Substitutions in an antibody Fv against ribosomal silencing factor RsfS

The target was ribosomal silencing factor RsfS from Erysipelotrichaceae.

Target sequence: MSELLNLVRHTLEEKLAENIVTIDIRNVNAYTDYYVICTAKNPRHANSLVEFVEKEVTKNGFDVRLREGERESTWVLIDINEVVVHIFTEDARNTYRLEALWADQPQETL

Starting Fv, with the heavy and light chains each numbered sequentially: VH: QVQLVQSGAEVKKPGASVKVSCKASGYTFTVDPINWMRQAPGQGLEWMGWILRYLGITTYADKFQGRVTFTLDTSISTAYMELSRLRSDDTAVYYCARPDDEENLGPAALAIWGQGTLVTVSS VL: DVVMTQSPLSLPVTLGQPASISCRSSQSLLTSDGNNMLHWYLQKPGQSPQLLIYLASNRLSGVPDRFSGSGSGTDFTLKISRVEAEDVGVYYCMQVWQHPFTFGQGTKLEIK

The predicted pose of the binder on its target:
């Protein structure tokens, strides 16, 4: 498991993200290696999570390619090249169903 | 102010394909998906699916799976819907729409709509 | 698929009178977060649909306060306290909880 993936998952868990799922898409995607999908309590918590992840990965020498999502968004993301992190509110996670698109790929719940 | 401007009306024969564009004018850089709907003349609205603007991940309603393709050109802020093997019952107005990312309206609260594109399929 | 059933399908109303539109879902739209995953739209003649009510009961900014939404689970209602000429069009409910997202058949509101 990559240093980046471990750092991301640890940061999310430490900052109380819920239902953290890692999807290994290396066999079906050339853009990134992993999706990390988690649930935030509300949009403010989602923004806090993405801020902590960005801070921790940057501090550890990883580059952020893109960060998306407004302060009031029910879905925010941060693209760290090898790992793309998707943070949803519970309702948004169930509505967008991003993880269901990759149900045939290896997945790990933290 | 964000607007979605769609391509003009098209007339097609059965068996052909059509590609409808949906261009965002103004600022539209968000993660929220572009949804596609259609409305046959005198009929109700039907959700066709969506494309997640970042990474281009698509979801299609089962009815359209295998005939519809959504794509993006992020460099010109434009989404595309291509429908192939057209039939006369594909005659409809096609809409793109998206949530407003500046307010917490809940998922798929489609606050921003394109003007619609009439596609007529006739022999 | 979740079936959304609207009634009535045709609603002639005298100007200034109230109107009520029902929308029923074949499955509950109430989530564990307490949200009802249903939106209401108005499509005025010759126009694109416009969002009126989100999450069953919340009025979009700029929508007149004569519009209100209520209901929970499987039964939802859109009310107009006093119908105005500009309210003419087709009203749709849309569920956004289960794929594929589905609309009701529409309720055509006309001034009689």

All structures and binding effects described here were computed, and none was measured.

1. The first variant combined heavy P33D and L52I, at residues that had contacted target Y96 and W75, respectively. Modeling suggested that the binder lost affinity, and the starting design remained the current lead. The variant could not be placed reliably on the target. A carboxylate beside these aromatic rings may have been unfavorable, but neither substitution was tested alone.

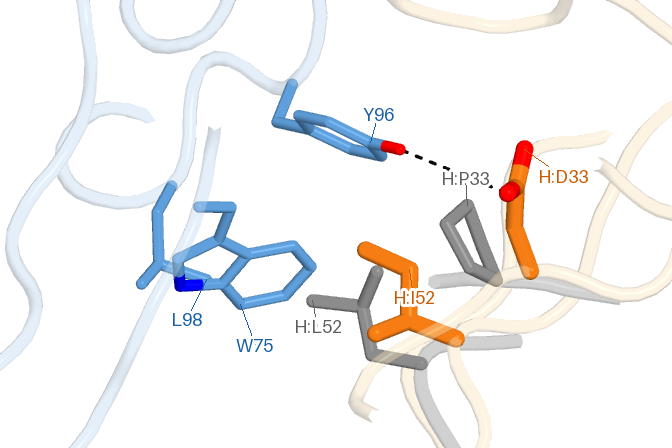
Heavy P33D and L52I near target W75, Y96 and L98, with old side chains in gray, new ones in orange and target residues in blue. The close-ups each come from a single predicted structure, whose polar contacts are dashed; the text goes by what most predictions agree on, which may be fewer bonds.

2. Heavy Y54H replaced a tyrosine that hydrogen-bonded to target Y31 and D79 and lay against L66 and L77. The edited binder was predicted to bind about as strongly, and the lead was unchanged. Histidine kept the bond to target D79 and touched Y31 and V84, suggesting that a smaller polar ring could serve here.

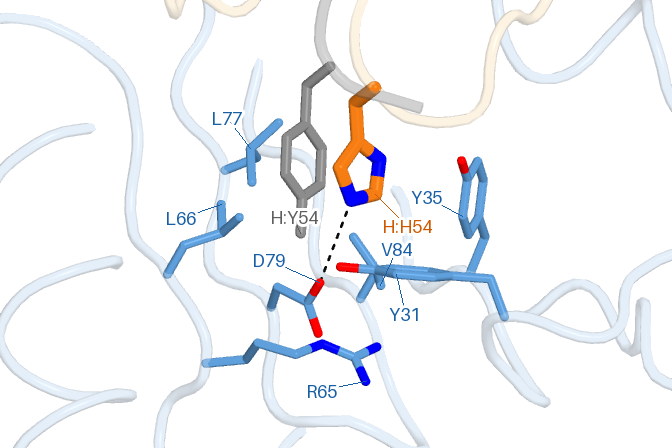
Heavy Y54H among target Y31, L66, L77, D79 and V84.

3. Heavy W50S and L55I altered a tryptophan resting on target T95 and Y96 and a leucine touching target Y35. In their presence, modeled binding appeared greatly diminished, and both were dropped. No dependable structure emerged, although losing the broad indole surface was a plausible cause.

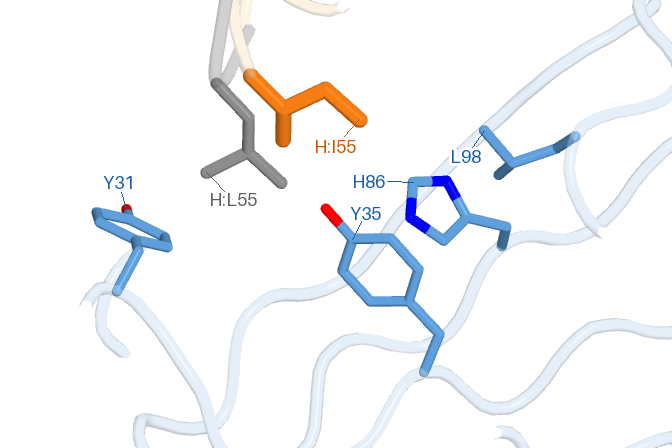
Heavy L55I near target Y31, Y35, H86 and L98.

4. Light M37L changed a CDR-L1 methionine that contacted target D91. For this variant, predicted affinity improved, and it became the current lead. Leucine kept that contact, while heavy P33 gained one with target W75 and light D33 no longer pressed against target D91. The less flexible side chain may have fitted better or indirectly eased repulsion between those aspartates.

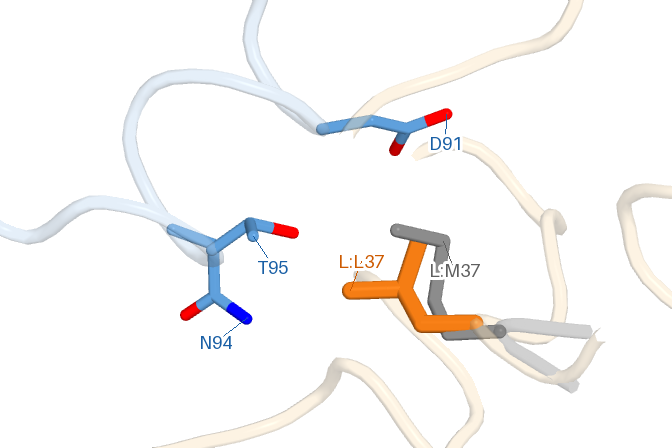
Light M37L beside target D91, N94 and T95.

5. Heavy F29Y was paired with light T31S. The phenylalanine had touched target E68, and the threonine had contacted and hydrogen-bonded to target D91. Modeling indicated a gain in affinity, and both were carried forward. Tyrosine lay against target E70, while serine kept the D91 bond with less bulk. A hydroxyl-bearing ring may have suited the acidic loop, but either substitution could have supplied the gain.

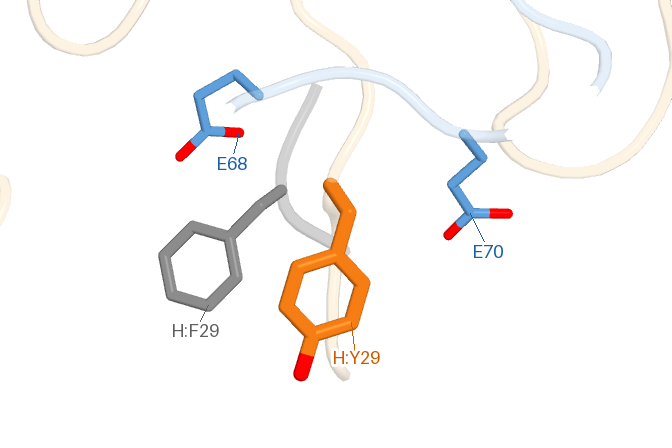
Heavy F29Y near target E68 and E70.

6. Heavy I57Y replaced a CDR-H2 isoleucine nestled against target Y35, L98 and W102. With this substitution, the binder was expected to bind far less strongly, so the lead stood. Tyrosine touched target L101 and W102 but left Y35 and L98, and light W97 lost its contacts with target N94. The ring was probably too large for this hydrophobic patch.

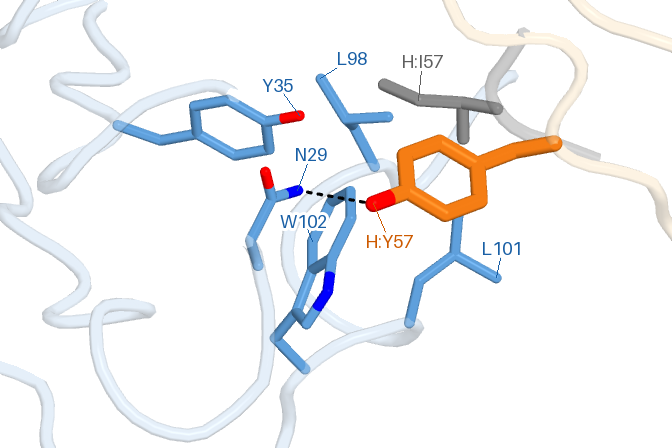
Heavy I57Y among target Y35, L98, L101 and W102.

7. Heavy V31I and L55I changed a valine contacting target E68, W75, V76 and L77 and a leucine that only grazed target Y35, L77, V84 and H86. Computed binding appeared diminished, and neither was kept. Heavy I55 met target Y35, while heavy I31 retained only W75 and L77. The extra carbon at heavy 31 may have spoiled a close fit against the strands, although its effect was not isolated.

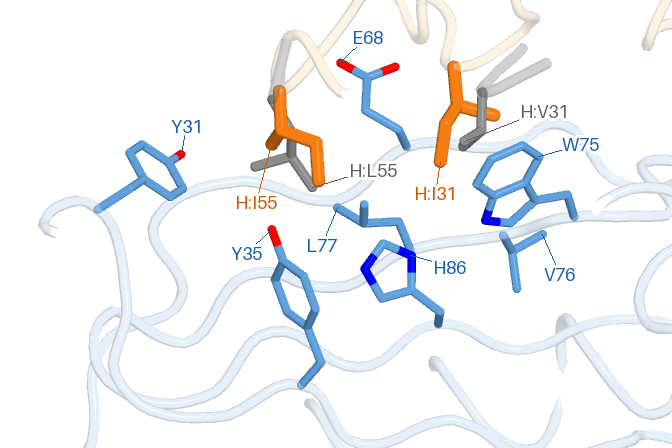
Heavy V31I and L55I near target Y35, E68, W75, V76 and L77.

8. Heavy N104H and light N35Y replaced asparagines that had touched target E72 and hydrogen-bonded to target D91, respectively. Predicted affinity declined sharply, and the lead was retained. The modeled complex was too uncertain to assign contacts. Tyrosine may have been too bulky to reproduce the D91 bond, but the histidine could also have contributed.

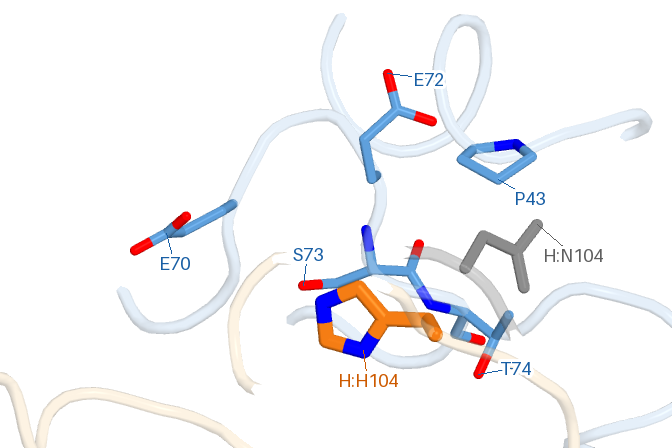
Heavy N104H, overlaid on the earlier design's pose, near target P43, E70, E72 and S73.

9. Light H99Q changed a CDR-L3 histidine that rested against target Y96. Modeling suggested that the binder gained affinity, making this variant the current lead. Glutamine hydrogen-bonded to the target backbone at T95 and Y96. Its flexible amide probably reached these main-chain groups more readily than the imidazole had.

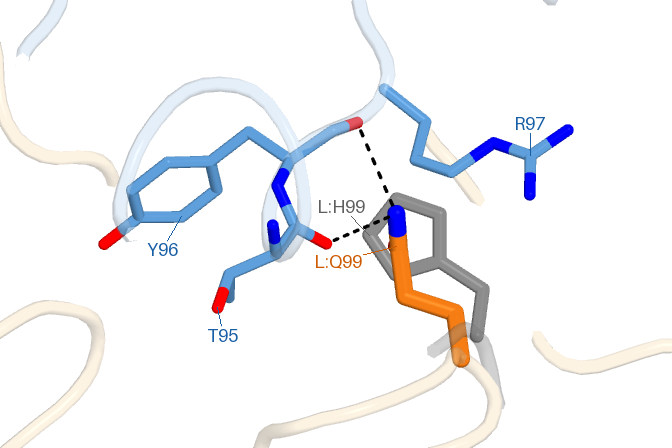
Light H99Q beside target T95, Y96 and R97.

10. Heavy V31D and P107G replaced the valine lying on target E68, W75, V76 and L77 and a CDR-H3 proline lying on target D91, A92 and T95. The resulting binder was predicted to bind much more weakly and was set aside. Its position on the target could not be established. Placing an acid near target E68 and loosening CDR-H3 were both possible penalties.

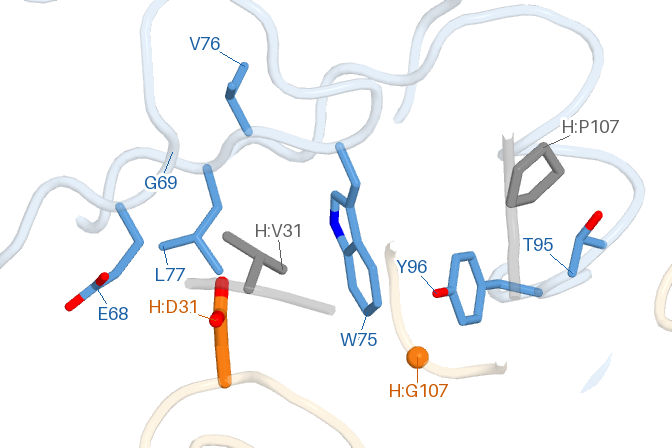
Heavy V31D and P107G near target E68, W75, L77, T95 and Y96.

11. Heavy D32G accompanied light D33E. The heavy aspartate had only brushed target T74, W75 and Y96, while the light one touched target E90 and sat near D91. Modeled binding appeared enhanced, and both entered the lead. Glycine made no consistent contact, whereas glutamate hydrogen-bonded to the target E90 backbone despite the nearby negative charges. The longer reach, the removal of a little-used carboxylate, or both may have helped.

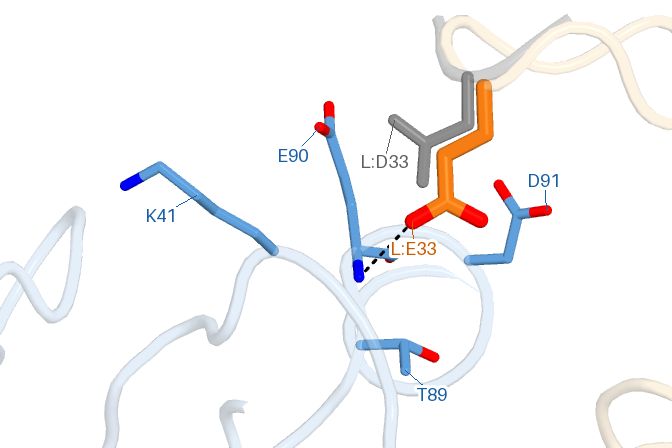
Light D33E near target K41, T89, E90 and D91.

12. Heavy Y54H returned, this time with heavy A108G. The tyrosine had hydrogen-bonded to target Y31 and D79, and the alanine backbone to target Y96. Predicted affinity held roughly steady, and neither was adopted. The bonds to target D79 and Y96 persisted, suggesting that the Y31 bond and the alanine methyl group were dispensable.

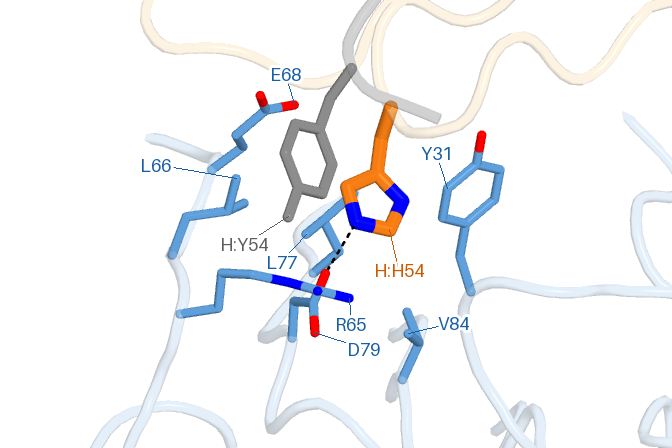
Heavy Y54H with target Y31, L66, L77, D79 and V84.

13. Light F101Q replaced a phenylalanine seated against target T95. Modeling pointed to a loss of affinity, and the lead kept phenylalanine. Glutamine scarcely reached target T95, so the flat nonpolar ring probably covered that threonine better than a flexible amide could.

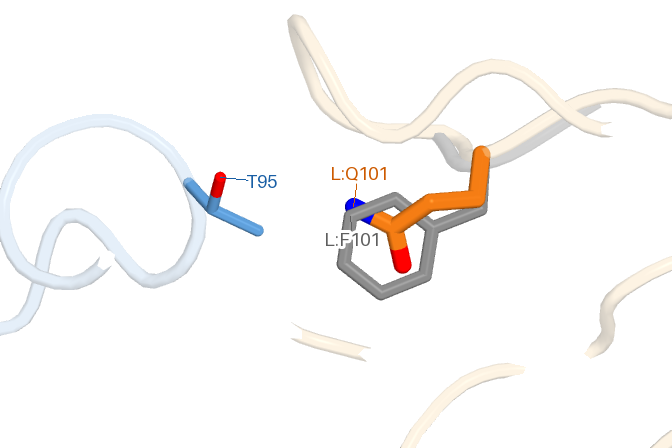
Light F101Q beside target T95.

14. Light S31I and V96L changed a serine that hydrogen-bonded to target D91 and a valine whose backbone bonded to target T95. So edited, the binder was expected to bind far less strongly, and the pair was rejected. Leucine preserved the backbone bond, but isoleucine lay against target E90 and D91 without a hydrogen bond. Leaving those acids against a hydrocarbon was a likely cost, although the larger leucine may also have mattered.

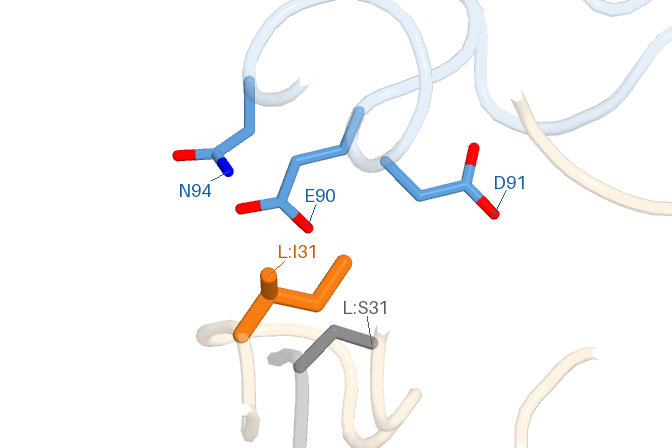
Light S31I near target E90, D91 and N94.

The best design was variant 11, which carried heavy F29Y and D32G with light T31S, D33E, M37L and H99Q. It was predicted to bind far better than the starting Fv, and its interface was modeled with confidence.

Final sequence: VH: QVQLVQSGAEVKKPGASVKVSCKASGYTYTVGPINWMRQAPGQGLEWMGWILRYLGITTYADKFQGRVTFTLDTSISTAYMELSRLRSDDTAVYYCARPDDEENLGPAALAIWGQGTLVTVSS VL: DVVMTQSPLSLPVTLGQPASISCRSSQSLLSSEGNNLLHWYLQKPGQSPQLLIYLASNRLSGVPDRFSGSGSGTDFTLKISRVEAEDVGVYYCMQVWQQPFTFGQGTKLEIK

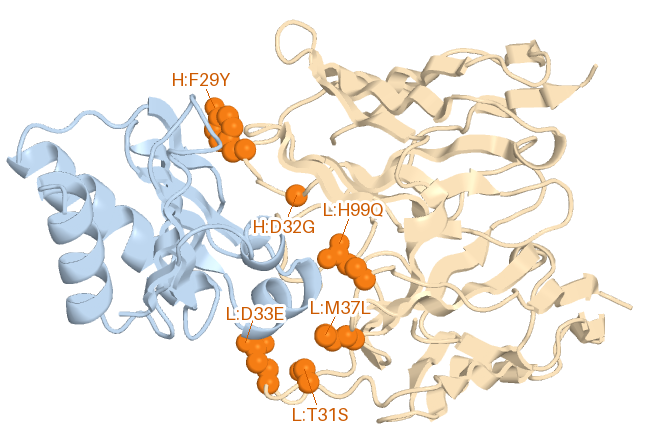
The final complex, with the target in pale blue, the binder in pale orange and side chains that differ from the start as orange spheres.

Along target residues E90 to Y96, the predictions favored well-placed hydrogen bonds. These came from serine at light 31 and asparagine at light 35 to target D91, and from glutamate at light 33 and glutamine at light 99 to the target backbone. Nonpolar contacts from light L37 and F101 and heavy P33, W50 and P107 surrounded them. On the target strands and the neighboring hydrophobic patch, the models preferred compact aliphatic residues, valine at heavy 31 and isoleucine at heavy 57, and accepted either tyrosine or histidine at heavy 54 as a partner for target D79.

The predictions disfavored a large ring at heavy 57 and an amide at light 101. Less directly, because these substitutions came in pairs, they argued against acids at heavy 31 or 33, small residues at heavy 50 or 107, and bulky replacements for the light-chain hydrogen-bond donors to target D91.